# Mutating a minibinder against an HTH hxlR-type protein

The target is an HTH hxlR-type domain-containing protein from Gammaproteobacteria.

Target sequence: MINVFEYRSDCPLAKTLEAIGDRWSLIIIRDLALGAKTYSELENNPEKITTNILANRLKKLTTFSIVEKTLYQERPKRYTYGLTHKGKCLIPVLLELVKWGEEHIDNECLYPAEENQSAQG

Starting binder: SPPKKKMSERERKWLEQTLKIARRFLEEYKSGELEPLSESELLFMRLMNRRHHRFFAQFGISEEAARLFEEFERALDDLLRRNEERKNQ

A model of the two together, with the target as the first chain:
Amino acid sequence: MINVFEYRSDCPLAKTLEAIGDRWSLIIIRDLALGAKTYSELENNPEKITTNILANRLKKLTTFSIVEKTLYQERPKRYTYGLTHKGKCLIPVLLELVKWGEEHIDNECLYPAEENQSAQG
Amino acid sequence: SPPKKKMSERERKWLEQTLKIARRFLEEYKSGELEPLSESELLFMRLMNRRHHRFFAQFGISEEAARLFEEFERALDDLLRRNEERKNQ
């Protein structure tokens, strides 16, 4: 399938970011790494994704062949979304991103040497 | 001890969905109907299950909910062990 999206450069990292470089795509992939989900299940996440954003991002991820939509019930029609093999290949990247976040964002010992205050709670 | 945080309606629905996923997974695991999962899928599921358990514990979840998080972790550990044995053969 020819993707008509215009890439900014030939760099594989830059090309990757055209697919997943927004605030929501990796969150959706995170949720799908836990198994196939309906649209409603994806919408019910702690980051509070809006339905317009979710629909737009699922369309993009499907266009990039990262996500696939499957009809699993005909009456009424019900769909699940799941990761393709290509999408599942991003799961190790998610693991490294969580590891980085735990080390560099969650770890308050990385703050400057001023007193660490209880008010952070 | 400090008072437990109050769970919002969105958080209650999120917990319910999280537990439903765990129950479905465990049902398939116990019946032998679970489709094979890669090491990275299993590692990610275990990571997320642990983080969900820790997050929801702040609200004082039921013993049944806590047991489901623990059962899910044990199933994931077992599947990871099976994958490791397969790689060593």

Nothing here is measured in a lab: every structure and outcome is computed.

## Round 1: Pro2→Ser, Ile61→Thr, Asn83→Val

Are these mutations likely to make the binder stickier toward the target?

Prediction: No, likely unchanged. Binder positions 2 and 61 sit in loops and 83 in helix 3, and none holds a steady target contact before or after. The starting design remains the incumbent.

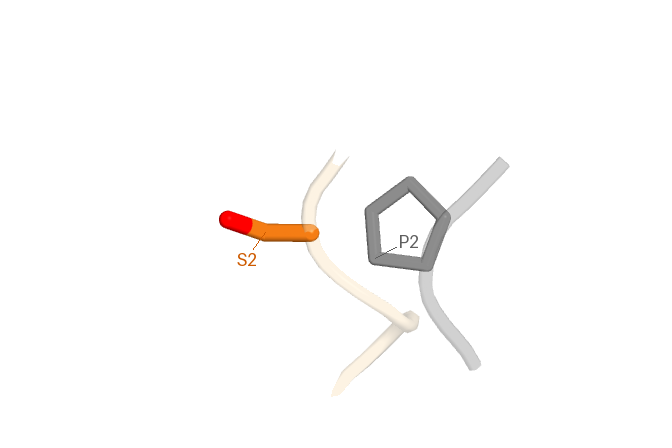
Pro2→Ser, with the old side chain gray and the new one orange; target residues, blue in close-ups, are too distant to appear. Here and below, any dashes link polar atoms that lie close in one sampled model; some don't hold up in repeat predictions, and the text doesn't count them.

## Round 2: Arg10→Asn, Lys13→Tyr, Gln17→Tyr

What's the verdict on these helix 1 mutations?

Prediction: Neutral, with binding about the same. Asn10 trades arginine's hydrogen bond to the backbone of target Asn45 for one to target Lys48. Tyr13 still bonds to target Asn44. Tyr17 keeps the bond to target Glu41's backbone and adds packing, but loses the bond to Asn44. Gains and losses may cancel, and the incumbent stays.

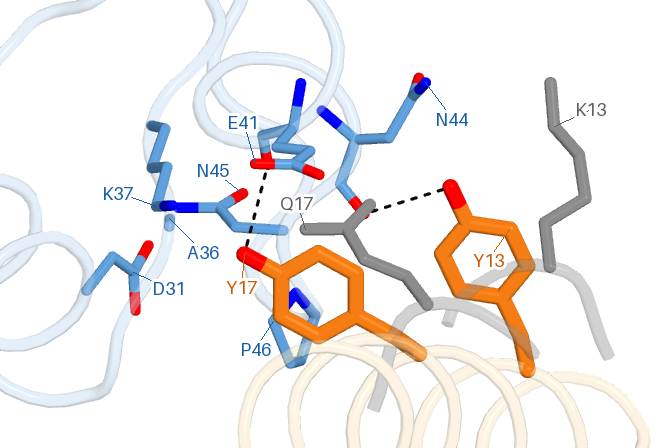
Gln17→Tyr and Lys13→Tyr beside target Glu41, Asn44, Asn45 and Pro46.

## Round 3: Ser40→Phe, Leu43→Met, Leu47→Phe

How do these helix 2 mutations affect complex formation?

Prediction: Complex formation is disfavoured. Phe40 extends from target Pro92 to Leu95, Met43 keeps leucine's contact with Leu95, and Phe47 reaches beyond target Val98 to Glu102. The added contacts do not explain the decline, and the mutations are dropped.

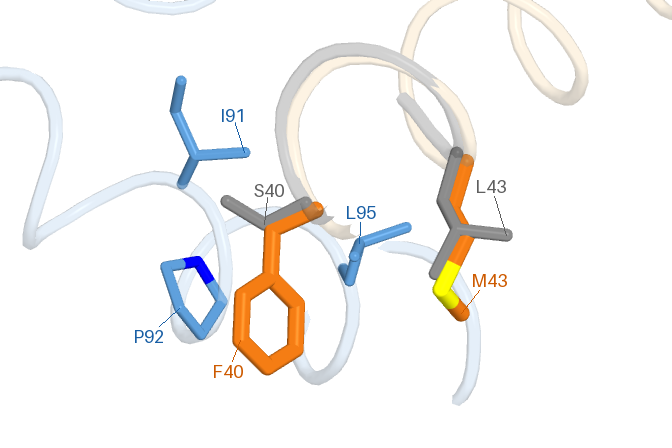
Ser40→Phe and Leu43→Met near target Ile91, Pro92 and Leu95.

## Round 4: Arg10→His, Leu43→Lys, Phe44→Leu

Is this combination likely to make the binder stickier?

Prediction: Yes, likely much stickier, and it becomes the incumbent. His10 keeps the bond to target Asn45's backbone and adds one to Pro46's. Lys43 still rests on target Leu95, as lysine's hydrocarbon stem allows. Phe44 spreads across target Arg30, Ala33, Leu34, Ile91, Leu94 and Leu95, whereas Leu44 touches only Ile91 and Leu95. The smaller side chain may seat the helix better, though no mutation can take sole credit.

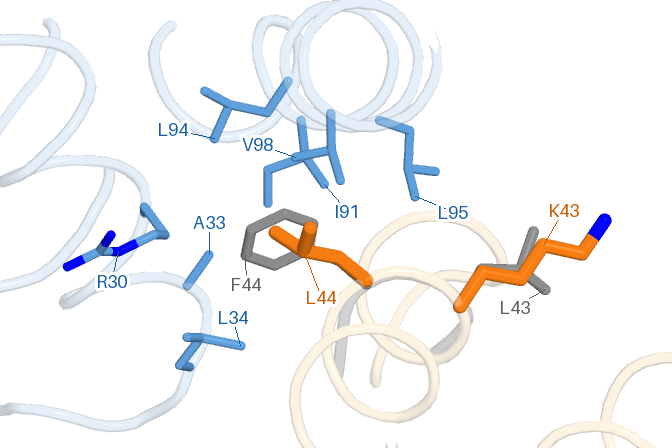
Phe44→Leu and Leu43→Lys against target Leu34, Ile91, Leu94 and Leu95.

## Round 5: Gln17→Met, Ile21→Met, Arg51→Ala

What's the verdict here?

Prediction: Unfavourable, with much weaker binding. Met17 cannot reproduce glutamine's hydrogen bonds to target Glu41 and Asn44. Met21 leaves target Gly35 and Ala36 for Lys37. Ala51, on helix 2, gives up arginine's salt bridges to target Glu102 and Asp106. Losing polar anchors on both helices is a plausible cause, and the incumbent stands.

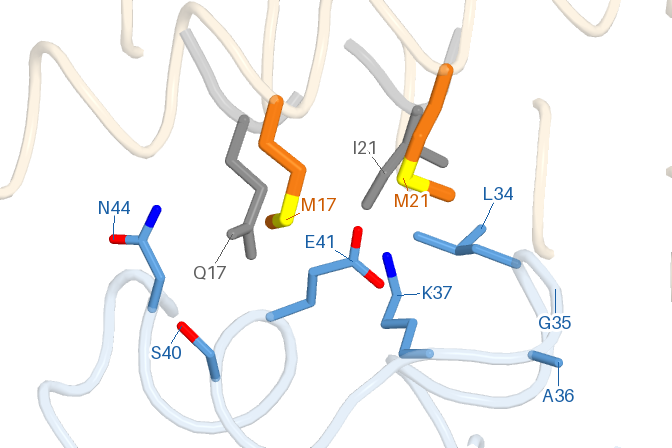
Gln17→Met and Ile21→Met near target Gly35, Ala36, Lys37, Glu41 and Asn44.

## Round 6: Gln17→Asn, Met45→Ile, Met48→Tyr

What happens to complex formation?

Prediction: Complex formation is favoured, and this design is the new incumbent. The shorter Asn17 still bonds to the backbones of target Glu41 and Asn44. On helix 2, Ile45 keeps methionine's contact with target Leu34, while Tyr48 extends from Leu34 to Arg30 and Val98. Binder Leu44 now touches Leu34 too. Fuller coverage of this largely hydrophobic patch may explain the gain.

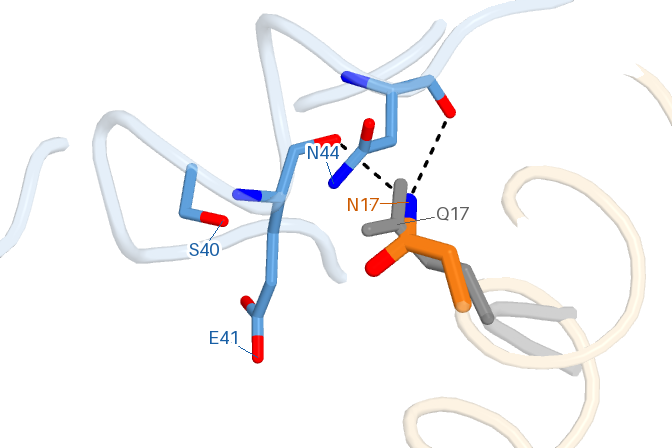
Gln17→Asn beside target Ser40, Glu41 and Asn44.

## Round 7: Asn17→Arg, Leu44→Val, Tyr48→Asp

Is the binder likely to be stickier with these mutations?

Prediction: No, likely far less sticky. The complex cannot be modelled reliably, so the new contacts are unknown. Valine shortens the side chain facing target Leu34, Ile91 and Leu95, aspartate puts charge where a ring covers Leu34 and Val98, and arginine replaces a compact hydrogen-bonding group. Any could contribute. The incumbent stays.

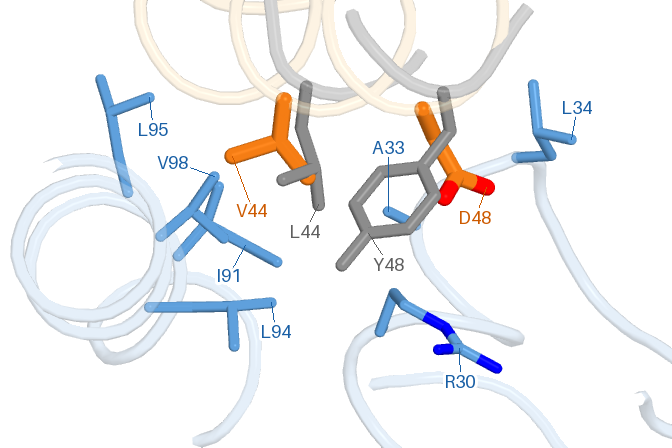
Leu44→Val and Tyr48→Asp, with target Arg30, Leu34, Ile91, Leu95 and Val98.

## Round 8: Ile21→Glu, Glu41→Pro, Ile45→Tyr

What's the verdict on this set?

Prediction: Unfavourable, with much weaker binding. Glu21 exchanges packing on target Gly35, Ala36 and Glu41 for a salt bridge to Lys37. Pro41 and Tyr45 keep their respective contacts with target Ile91 and Leu34, and both add Ala33. The binder shifts, however, and Asn17 loses its backbone partners. Proline may distort helix 2. The set is discarded.

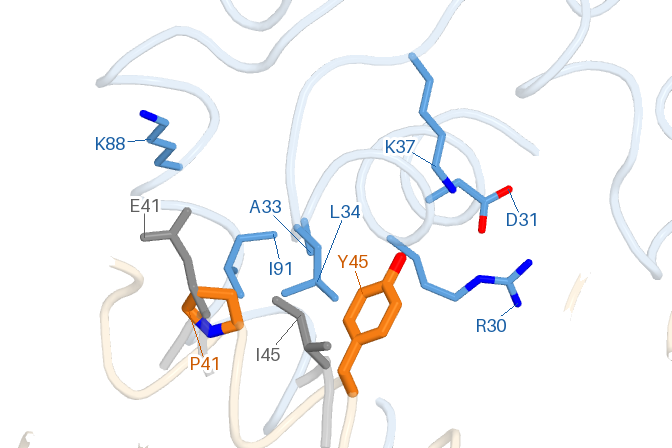
Ile45→Tyr and Glu41→Pro near target Ala33, Leu34 and Ile91.

## Round 9: Lys5→Arg, Arg24→Pro, Leu44→Met

How does complex formation respond?

Prediction: It is strongly disfavoured. Binder loop position 5 has no steady contact either way. Pro24 forfeits arginine's bond to target Gly35's backbone and salt bridge to target Glu41, and may kink helix 1, where Asn17 also loses its bonds. Met44 leaves target Leu34 and picks up Arg30 and Leu94. The incumbent holds.

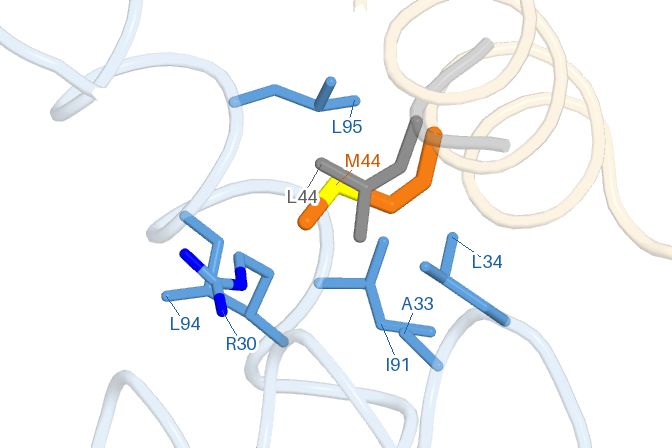
Leu44→Met among target Arg30, Leu34, Ile91, Leu94 and Leu95.

## Round 10: Lys5→Leu, Lys20→Asn, Ile21→His

Are these mutations likely to add stickiness?

Prediction: No, the binder is likely less sticky. Leu5 stays clear of the target. Neutral Asn20 loses lysine's salt bridge to target Glu41, and His21 keeps target Gly35 and Ala36 but no longer touches that glutamate. Binder Glu28 also loses its bridge to target Lys37. Reduced charge pairing probably contributes, and the incumbent remains.

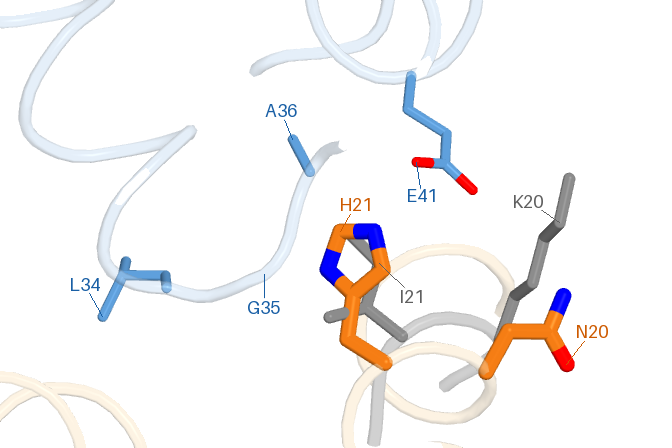
Ile21→His and Lys20→Asn near target Gly35, Ala36 and Glu41.

## Round 11: Lys13→Leu, Glu41→Leu, Leu44→Met

What's the verdict on this trio?

Prediction: Unfavourable, with far weaker binding and no dependable model of the complex. In the incumbent, which stays, Lys13 only grazes target Asn44, while binder Glu41 and Leu44 both lean on target Ile91. Met44 has now appeared in two large declines, but other mutations accompany it each time.

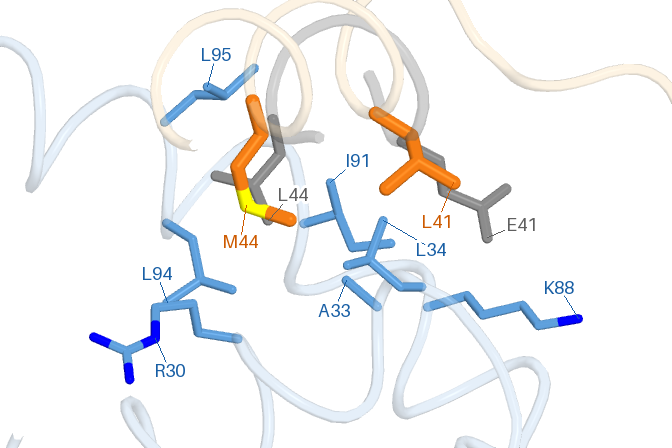
Leu44→Met and Glu41→Leu, with target Leu34, Lys88, Ile91 and Leu95.

## Round 12: Asn17→Gln, Leu44→Phe, Tyr48→Met

What does restoring these starting residues do to complex formation?

Prediction: It is strongly disfavoured, so the incumbent stays. Gln17 keeps both bonds to the target's backbone. Phe44 spreads to target Arg30, Ala33 and Leu94 but leaves Leu34, Met48 loses target Val98, and binder Ile21 loses its packing. Since Gln17 and Met48 both belong to the much improved design of round 4, suspicion falls mainly on phenylalanine's bulk.

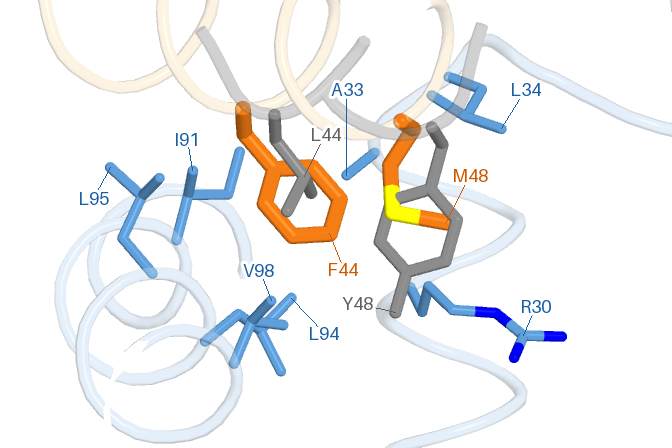
Leu44→Phe and Tyr48→Met against target Arg30, Leu34, Ile91, Leu95 and Val98.

## Round 13: His10→Thr, Arg24→His, Ile45→Arg

Is this design likely to be stickier?

Prediction: No, likely less sticky. Thr10 still touches target Lys48 but loses the bond to Asn45's backbone. His24 just brushes target Lys37, giving up arginine's links to target Gly35 and Glu41. Arg45 stays on target Leu34 and gains a bond to Ala33's backbone, apparently too little compensation. The incumbent is kept.

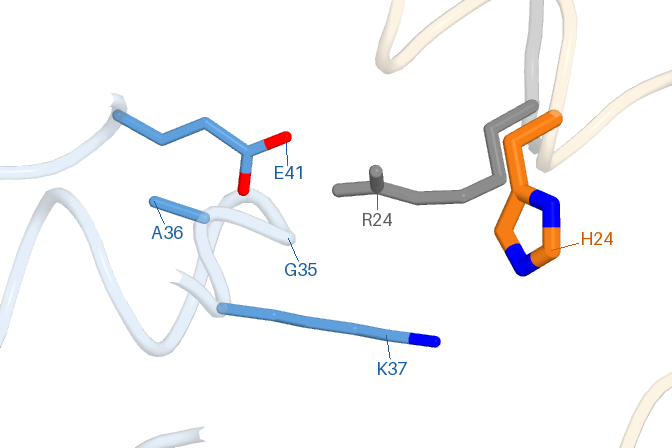
Arg24→His near target Gly35, Lys37 and Glu41.

## Round 14: Lys13→Glu, Ile21→Tyr, Leu47→Phe

What's the verdict on these three?

Prediction: Unfavourable, with weaker binding. Glu13 bonds through its backbone to target Asn44, Tyr21 keeps isoleucine's partners, and Phe47 adds target Glu102 to Val98. Yet binder Asn17 loses its bonds to the target's backbone, perhaps because the larger rings alter how the helices sit. The incumbent stays.

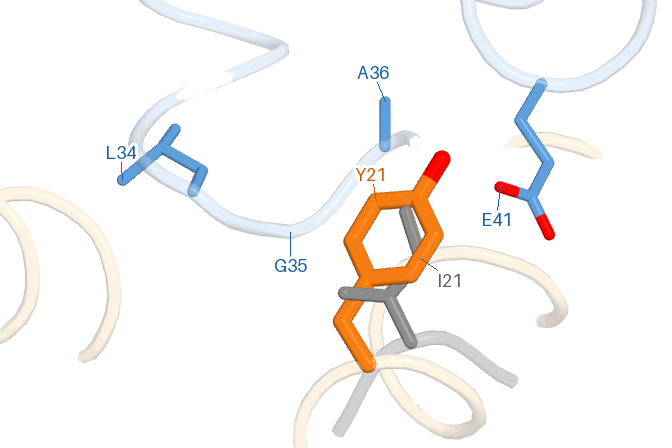
Ile21→Tyr beside target Leu34, Gly35, Ala36 and Glu41.

## Round 15: Trp14→Leu, Asn17→Phe, Ser40→Tyr

How does complex formation fare?

Prediction: It is strongly disfavoured. Leu14 retains tryptophan's contact with target Pro46 and adds Asn45. Tyr40 spreads from target Pro92 to Ile91 and Leu95. Phe17 still touches target Glu41 and Asn44, but its ring cannot donate asparagine's hydrogen bonds, which the extra packing seemingly fails to replace. The mutations are dropped.

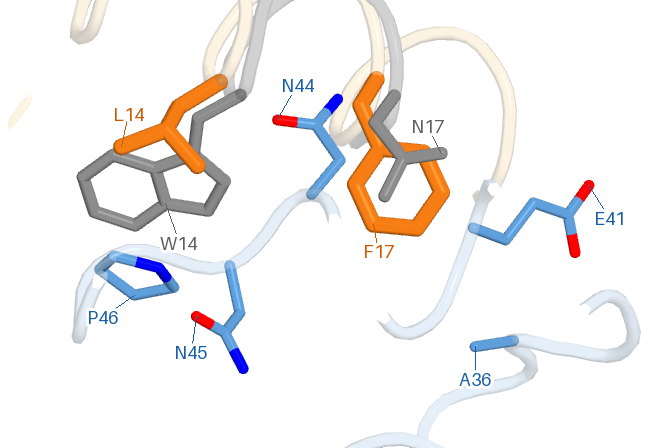
Asn17→Phe and Trp14→Leu near target Glu41, Asn44, Asn45 and Pro46.

## Round 16: Asn17→Arg, Leu47→Ala, Tyr48→Leu

Are these mutations likely to give a stickier binder?

Prediction: No, likely less sticky. Arg17 preserves both bonds to the target's backbone and gains a salt bridge to target Asp31, though it nears the like-charged Arg30. Ala47 and Leu48 both lose target Val98, and uncovering that hydrophobic residue may be costly. The incumbent stands.

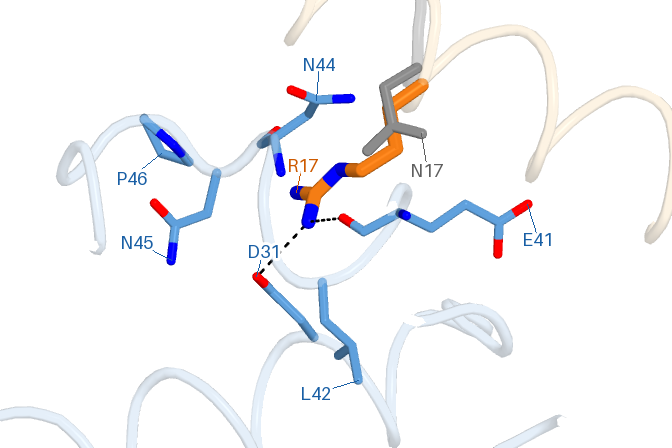
Asn17→Arg near target Asp31, Glu41, Asn44 and Asn45.

## Round 17: Ile21→Thr, Arg24→Glu, Lys43→Arg

What's the verdict on this combination?

Prediction: Unfavourable, with much weaker binding. The smaller Thr21 only skims target Leu34 and Gly35. Glu24 reverses the charge that pairs with target Glu41 and loses the bond to Gly35, while binder Asn17 loses its bonds too. Arg43 rests on target Leu95 as lysine does, so helix 1 is the likelier source of the decline. The incumbent stays.

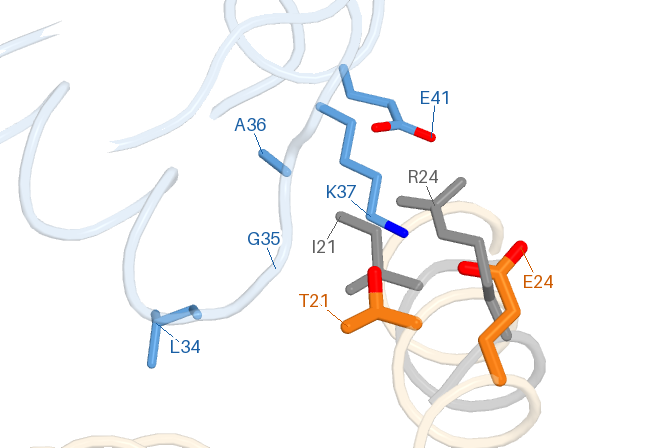
Ile21→Thr and Arg24→Glu near target Leu34, Gly35, Lys37 and Glu41.

## The resulting design

The best design comes from round 6 and carries Arg10→His, Gln17→Asn, Leu43→Lys, Phe44→Leu, Met45→Ile and Met48→Tyr. Its interface is confidently modelled, and it is predicted to bind far better than the start.

Final binder: SPPKKKMSEHERKWLENTLKIARRFLEEYKSGELEPLSESELKLIRLYNRRHHRFFAQFGISEEAARLFEEFERALDDLLRRNEERKNQ

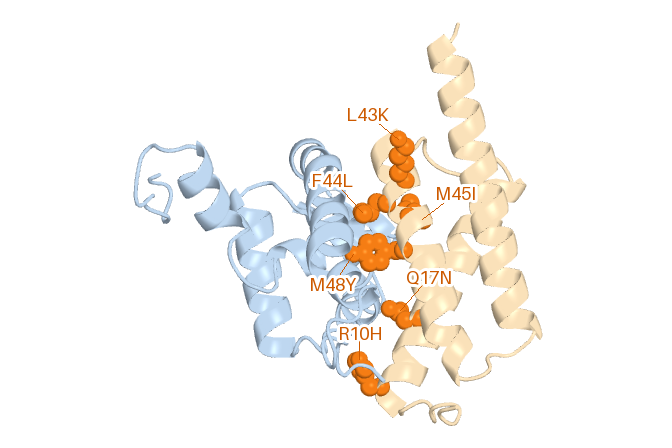
The final complex, with the target pale blue, the binder pale orange and side chains that differ from the start as orange spheres.

## What this target wants from a binder

On helix 2, the predictions favour close-fitting cover of target Leu34, Ile91, Leu95 and Val98: leucine at binder positions 44 and 47, isoleucine at 45 and tyrosine at 48. Lysine at 43 can also rest on Leu95, while Arg51 pairs with target Glu102 and Asp106.

On helix 1, they favour hydrogen-bond donors aimed at the target's backbone: His10 to Asn45, Asn17 to Glu41 and Asn44, and Arg24 to Gly35. Binder Trp14 covers target Pro46, and Ile21 covers Gly35 and Ala36. Positive charges at 20 and 24 meet target Glu41, and binder Glu28 meets target Lys37.

Because mutations come in groups, individual preferences remain inferences. The predictions argue against proline in either contact helix, aromatic rings at 40, 44 or 47, side chains unable to hydrogen-bond at 17, and replacing Ile21, Arg24 or Leu44. Extra contacts alone do not ensure better predicted binding, especially when Asn17 loses its hold on the target's backbone.